# Designing a minibinder against a histidine triad nucleotide-binding protein

The binder covered a patch of short helix, loops and strand on the histidine triad nucleotide-binding protein of a Chloroflexota bacterium. Isoleucine and proline side chains gave this surface a greasy character, with charged residues among them.

Target sequence: MFSYDEENIFAKIINGEIPADTVYEDDDFICFRDIAPQAPVHLLIIPKHHKVPSIAAIEKDDAQWIGQMMVRASAVAKEQGLNETGYRLVFNCGSGGGQTVFHLHLHIIGGEQLSGSMV

Starting binder, a 71-residue minibinder: ETLVEQMVRVLARAEEKDAEYVLRYFGRMFKKQGVSLRDVLAGLRIFRRNSPEKFRAFLRPIEDMLRFLAQ

Here is the predicted structure of the unmutated complex.
Amino acid sequence: MFSYDEENIFAKIINGEIPADTVYEDDDFICFRDIAPQAPVHLLIIPKHHKVPSIAAIEKDDAQWIGQMMVRASAVAKEQGLNETGYRLVFNCGSGGGQTVFHLHLHIIGGEQLSGSMV
Amino acid sequence: ETLVEQMVRVLARAEEKDAEYVLRYFGRMFKKQGVSLRDVLAGLRIFRRNSPEKFRAFLRPIEDMLRFLAQ
Repeated sequence: MFSYDEENIFAKIINGEIPADTVYEDDDFICFRDIAPQAPVHLLIIPKHHKVPSIAAIEKDDAQWIGQMMVRASAVAKEQGLNETGYRLVFNCGSGGGQTVFHLHLHIIGGEQLSGSMV
Repeated sequence: ETLVEQMVRVLARAEEKDAEYVLRYFGRMFKKQGVSLRDVLAGLRIFRRNSPEKFRAFLRPIEDMLRFLAQ
């Protein structure tokens, strides 16, 4: 169902062809600001070495690096001051879930009081 | 290298489908540095006038999209 798009823009950000407003990067992950932010802090964290198109495509062998991604997202949120007011972590899946780039990415959304509505 | 020069370099290599993202990225960078988008557009018009015709045709849609996004 979900296939990895080899020409997706996040892959191009990883390999340096397209710039991003990067707030964190290590050997495994890059985190950068969303270009169309929905909140005062709206970040995307993505894996650099795993060509996974969507959360629906993860498998058992992905568990460890997915866990590492969650730990990293938590650390980035803390460094951004988001623990003070709270934040959401969101995966969008497929077009019906609002996903438009098919390279797995986790939204980190906060920096203000978020509504109690999920949608 | 200035932000305008960087933007032109990136756009010259980018696929058409990625151009809007690149333009929005640089728009945010210009805002952070206090550079007005009108000054960016003026600089691009000068750059375009001094470029070969094939490159000028490449730049015109970019200027139009920047003007649209600035509204």

The binder's second helix lay across target I9, I13, I18, P19 and I35, near the charges of target E7, K12, D21 and R33. Every structure and outcome described here was a model's prediction, untested in the laboratory. Each variant carried two substitutions in the binder and was compared with the parent sequence, meaning the best design up to that point.

## Y21F + M29L

Binder Y21 rested against target I9, I13, I18 and I35, and binder M29 against target D21. Predicted binding fell sharply with Y21F + M29L. Binder F21 kept the same neighbors, while L29 had no lasting contact. The missing hydroxyl or the branched leucine may have mattered, but these small contact changes hardly explained so large a drop.

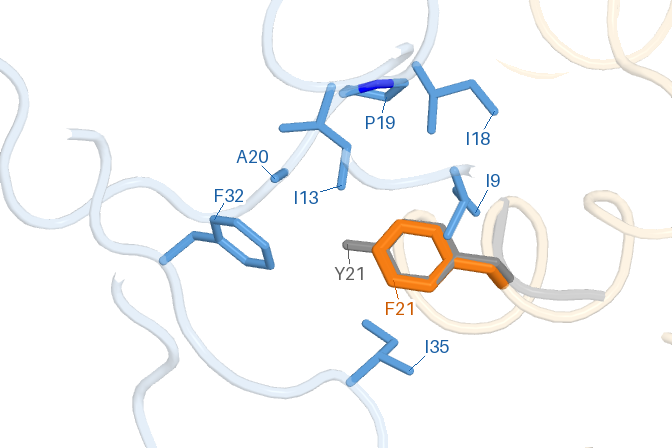
Y21F beside target I9, I13, I18 and I35, with the old side chain gray, the new one orange and target residues blue. Each close-up shows one of several predicted models, with close polar atoms joined by dashes; the text follows the consensus of the predictions, so the two can differ.

## I46T + R67A

Binder I46 and R67, in the third and fourth helices, had no regular contact with the target. Computed affinity after I46T + R67A stood about level with the parent's. The new residues also stayed clear of the target, which probably explained the indifference. The parent was kept.

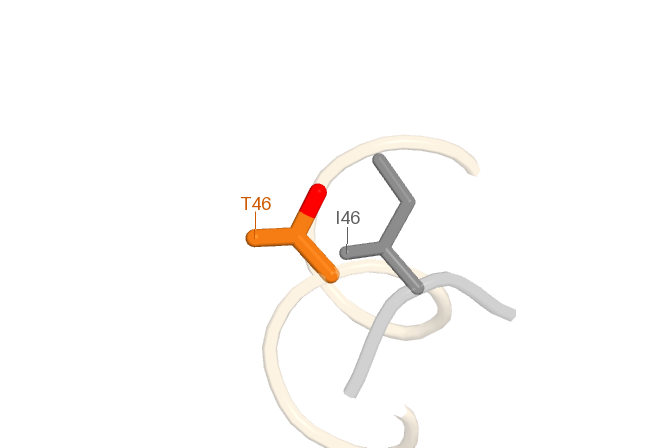
I46T, with no target residue near enough to draw.

## E15A + Y25F

Binder E15, in a loop, formed a salt bridge with target K12 but sat near the like charge of target E7. Binder Y25 lay on target P19, A20 and D21. Modelled binding by the E15A + Y25F variant resembled that of the parent, which was retained. Binder A15 only grazed target K12, so an attraction and a repulsion may have vanished together. Binder F25 kept the tyrosine's contacts and added target I35, suggesting that the hydroxyl was dispensable.

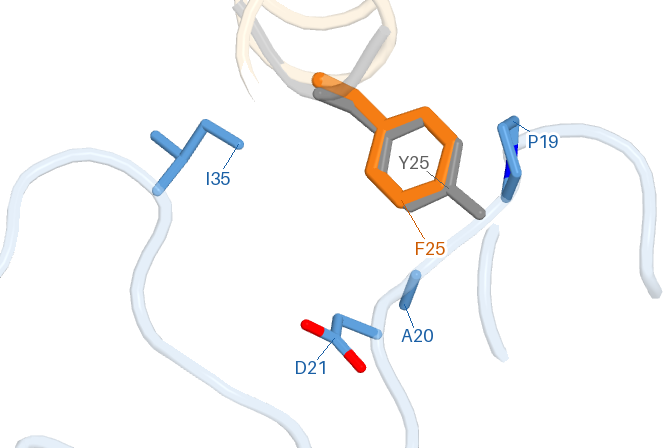
Y25F with target P19, A20, D21 and I35.

## D18H + R24N

Binder D18 leaned on target I9 and formed a salt bridge with target K12, while binder R24 touched target I35. Together, D18H + R24N were predicted to worsen binding. Binder N24 still met I35. Binder H18 touched target I9 and I18 and hydrogen-bonded to the backbone of target E7, but binder K17 lost its own bond to that backbone. The salt bridge also disappeared, a plausible cost of removing the negative charge.

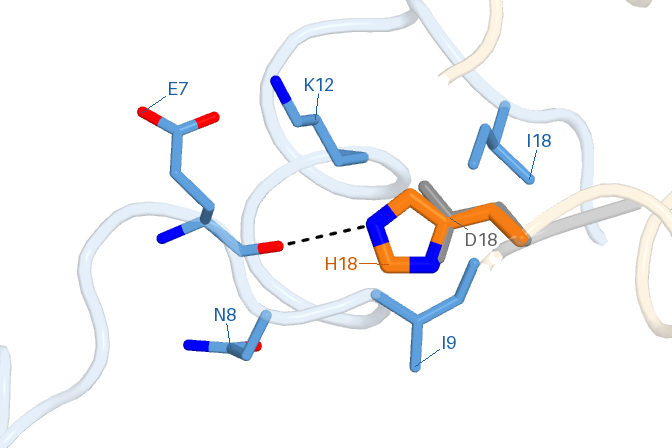
D18H with target E7, N8, I9, K12 and I18.

## Y21W + P61H

Binder Y21 sat among the target's isoleucines, whereas binder P61, in the fourth helix, lay away from the interface. Predicted affinity after Y21W + P61H rose above the parent's, and this variant became the new parent sequence.

Binder W21 kept the isoleucine contacts, reached target F10 and F32, and hydrogen-bonded to the backbone of target P19. Binder R28 also traded its contact with target I35 for a salt bridge to target D21. Tryptophan's larger ring system and its NH donor likely suited this greasy site with an available backbone carbonyl. Binder H61 stayed off the target, although its share of the gain was not isolated.

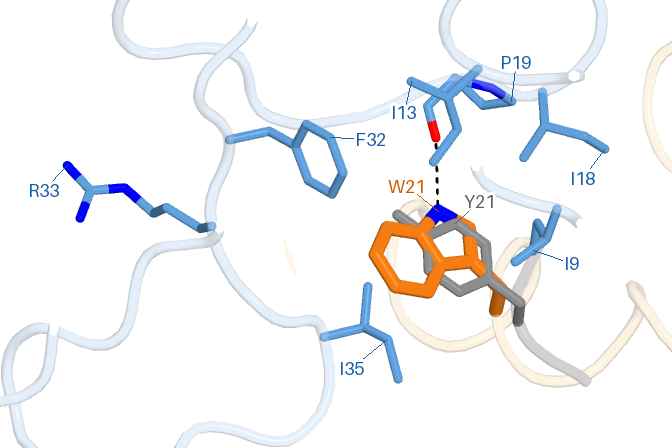
Y21W with target I9, I13, I18, P19, F32 and I35.

## V10A + D18V

Binder V10, in the first helix, touched target P19, and binder D18 paired with target K12. Modelled binding by the V10A + D18V variant trailed the parent's badly. No reliable bound arrangement emerged, so new contacts could not be read. A smaller side chain against the proline and an uncharged one beside the lysine could each have contributed.

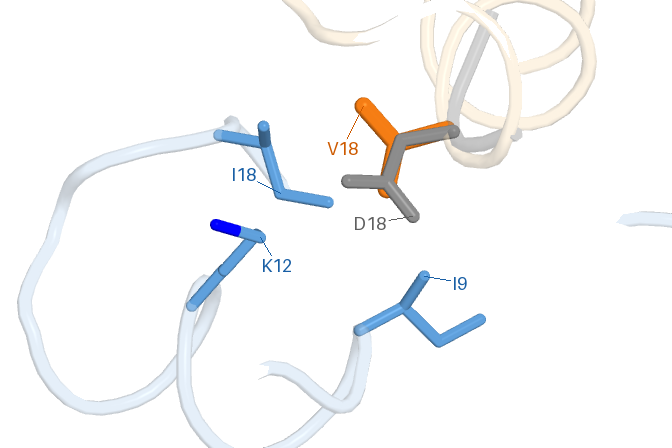
D18V with target I9, K12 and I18.

## K17E + M29Y

Binder K17 hydrogen-bonded to the backbone of target E7, near the like charge of target K12. Binder M29 now only brushed target D21. The model expected K17E + M29Y to weaken binding greatly, and it could not place the variant with confidence. Glutamate may have been repelled by the E7 side chain, and tyrosine may have crowded the edge of the site.

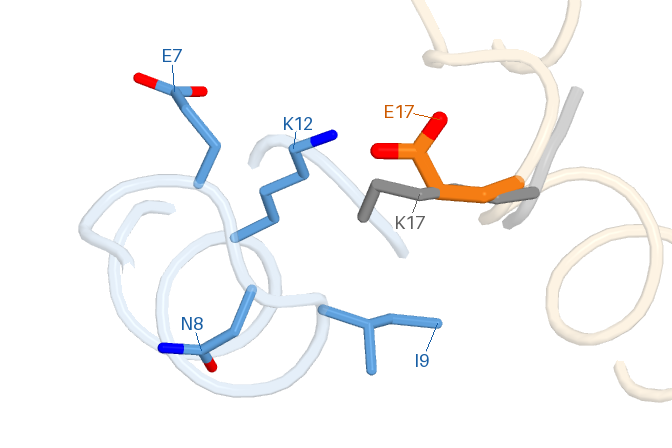
K17E with target E7, N8, I9 and K12.

## D18M + R28N

Binder D18 faced target I9 and K12. Binder R28 formed a salt bridge with target D21, hydrogen-bonded to the backbone of target D34 and lay against the like-charged target R33. Computed affinity after D18M + R28N stood far below the parent's, and the binder's position was uncertain. Both new side chains were neutral, so charge pairing was probably lost at both ends of the patch.

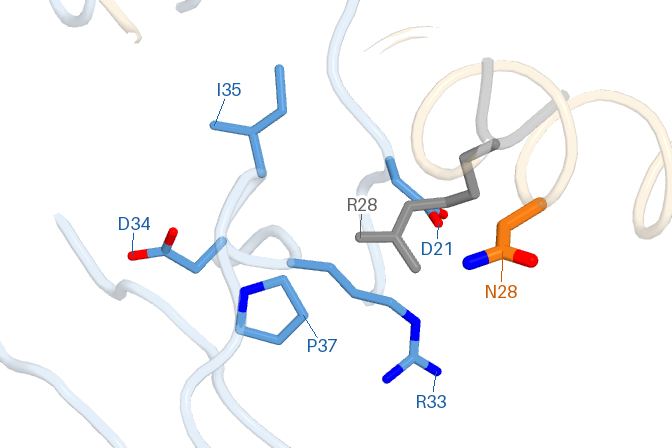
R28N with target D21, R33, D34, I35 and P37.

## A14S + D18E

Binder A14, in the loop, skimmed target I18, while binder D18 held its salt bridge to target K12. Predicted binding by the A14S + D18E variant fell short of the parent's. Binder S14 still skimmed I18, and E18 kept the salt bridge while pressing on target I9, K12 and I18. However, binder K17 lost its bond to the target E7 backbone, as it had with D18H + R24N. Charge alone seemed insufficient: the longer glutamate may have displaced its neighbor.

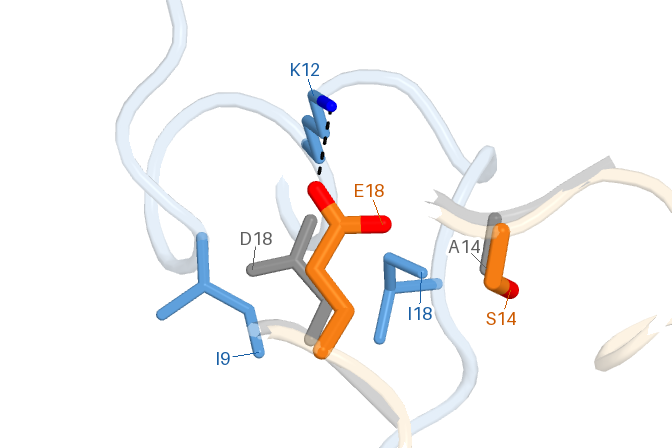
D18E and A14S with target I9, K12 and I18.

## E15L + Y25A

Binder E15 sat between target E7 and K12, and binder Y25 covered target P19, A20 and D21. In the model, E15L + Y25A worsened binding severely and left no dependable picture of the complex. Because E15A + Y25F had been tolerated, losing the aromatic ring was the likelier cause, though leucine in the loop could also have hurt.

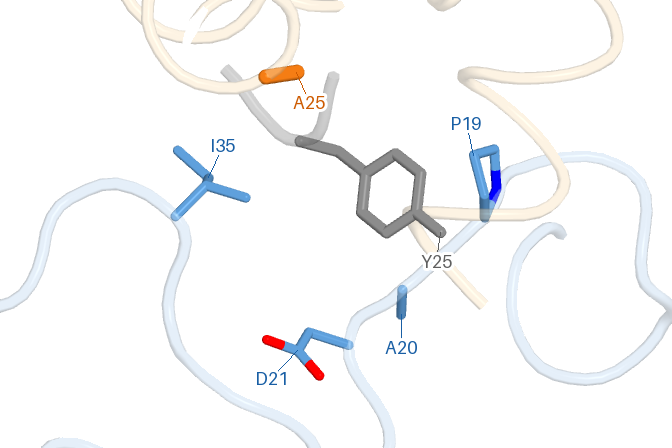
Y25A laid onto the parent's pose, with target P19, A20, D21 and I35.

## R24L + M29D

Binder R24 rested on target I35, and binder M29 made glancing contact with target D21. Expected affinity after R24L + M29D roughly matched that of the parent, which stayed in place. Binder L24 still met I35, a natural partner for leucine, while D29 made no persistent contact.

Binder R28 and K32 both lost their salt bridges to target D21, perhaps because the new aspartate competed for them. Meanwhile, binder R28 gained a hydrogen bond to the target I35 backbone, and binder D18 gained contact with target I18. These changes may have offset one another.

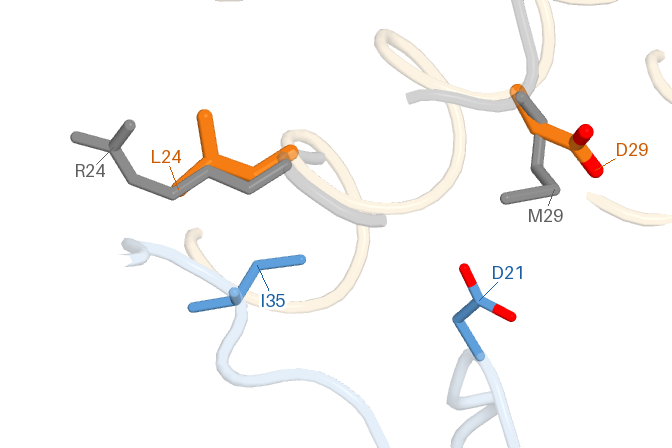
R24L and M29D with target D21 and I35.

## V4T + K32R

Binder V4, in the first helix, lay off the interface, and binder K32 formed a salt bridge with target D21. Modelled binding by the V4T + K32R variant surpassed the parent's, so both substitutions were carried forward. Binder T4 remained off the target. Binder R32 kept the salt bridge, though it sat near the like charge of target R33. Arginine's broad guanidinium group may have engaged the aspartate better, but the contacts did not clearly explain the gain or assign it to either substitution.

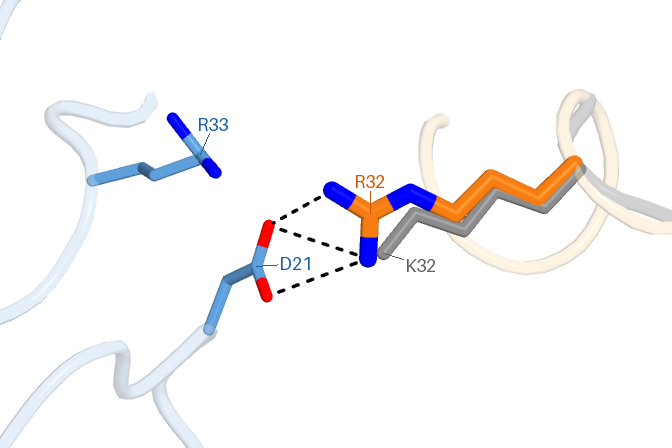
K32R with target D21 and R33.

## E15I + D18Y

Binder E15 and D18 both formed salt bridges with target K12. The pair E15I + D18Y was predicted to weaken binding drastically, and no trustworthy placement was found. Removing both acids probably left the lysine without a partner, and tyrosine may have been too bulky beside target I9.

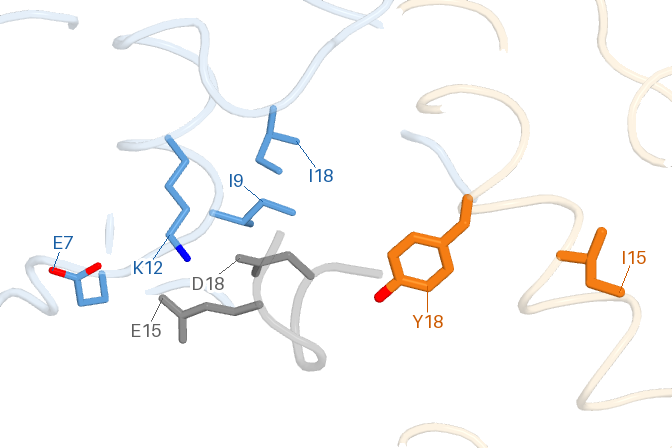
D18Y and E15I laid onto the parent's pose, with target E7, I9, K12 and I18.

## D18Q + W21M

Binder D18 paired with target K12, while binder W21 filled the hydrophobic site and bonded to the target P19 backbone. Computed affinity after D18Q + W21M dropped far beneath the parent's, with no convincing bound structure. Glutamine lacked the charge, and methionine lacked both the broad ring and its hydrogen-bond donor, so either could have been responsible.

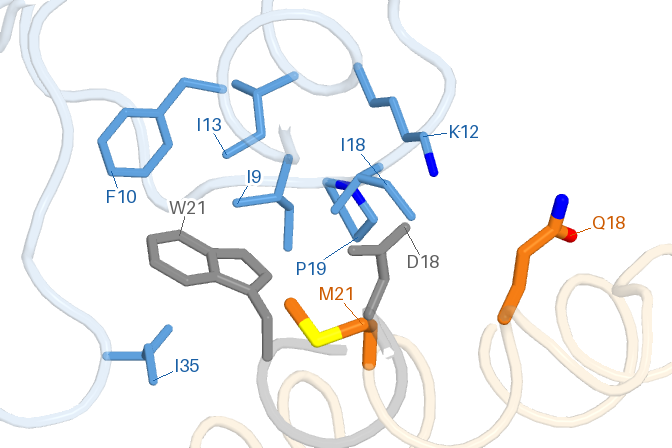
W21M and D18Q laid onto the parent's pose, with target I9, F10, K12, I13, I18, P19 and I35.

## D18T + R24K

Binder D18 lay against target I9 and K12, and binder R24 against target I35. Predicted binding by the D18T + R24K variant lagged far behind the parent's, and the model could not settle on a complex. Lysine was a conservative change at a position that had accepted leucine, so suspicion fell mainly on the loss of aspartate.

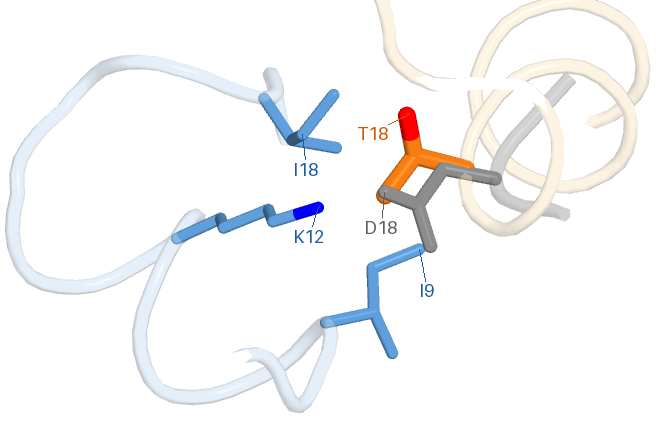
D18T laid onto the parent's pose, with target I9, K12 and I18.

## E15R + R32Y

Binder E15 formed a salt bridge with target K12, and binder R32 with target D21. The calculation indicated that E15R + R32Y worsened binding. Binder R15 switched partners, pairing with target E7 while facing the like charge of K12, and binder Y32 scarcely reached D21.

Binder R28 lost its salt bridge to D21 and its bond to the target D34 backbone, settling against target I35 and P37. Binder D18 gained contact with target I18. The lost polar interactions may have outweighed the new packing.

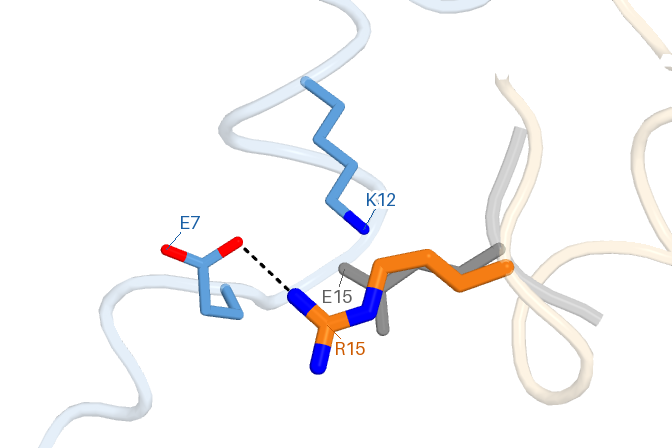
E15R with target E7 and K12.

## The final design and what this target wants

The best design overall carried V4T + Y21W + K32R + P61H. Its predicted binding was far better than the starting binder's, and its interface was modelled with confidence.

Final sequence: ETLTEQMVRVLARAEEKDAEWVLRYFGRMFKRQGVSLRDVLAGLRIFRRNSPEKFRAFLRHIEDMLRFLAQ

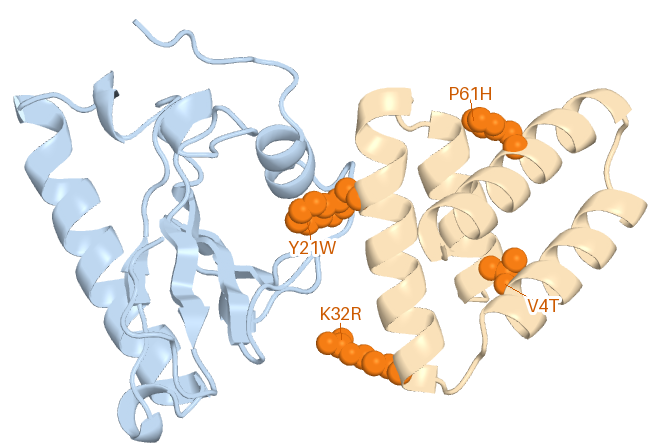
The whole final complex, with the target pale blue, the binder pale orange and side chains that differ from the start as orange spheres.

The predictions favored an aromatic center on the binder's second helix. Binder position 21 did best with tryptophan, which spanned the target's isoleucines and phenylalanines and bonded to the target P19 backbone. Position 25 accepted tyrosine or phenylalanine over that proline, with binder V10, V22 and F26 supplying nearby hydrophobic packing.

At one edge, the predictions favored a short acid at binder position 18, facing target K12, beside a K17 able to reach the target E7 backbone. Every variant that replaced D18 fared worse, even with glutamate, although each carried another substitution. At the other edge, the best design placed arginines at binder positions 28 and 32 toward target D21, though one variant lost the salt bridges there without a net cost.

Binder positions 15, 24 and 29 tolerated some changes, as did the distant 46 and 67. The models argued against replacing D18, shrinking the aromatic side chains at 21 or 25, or reversing the charge at 17, with the caution that paired substitutions left each individual cause an inference.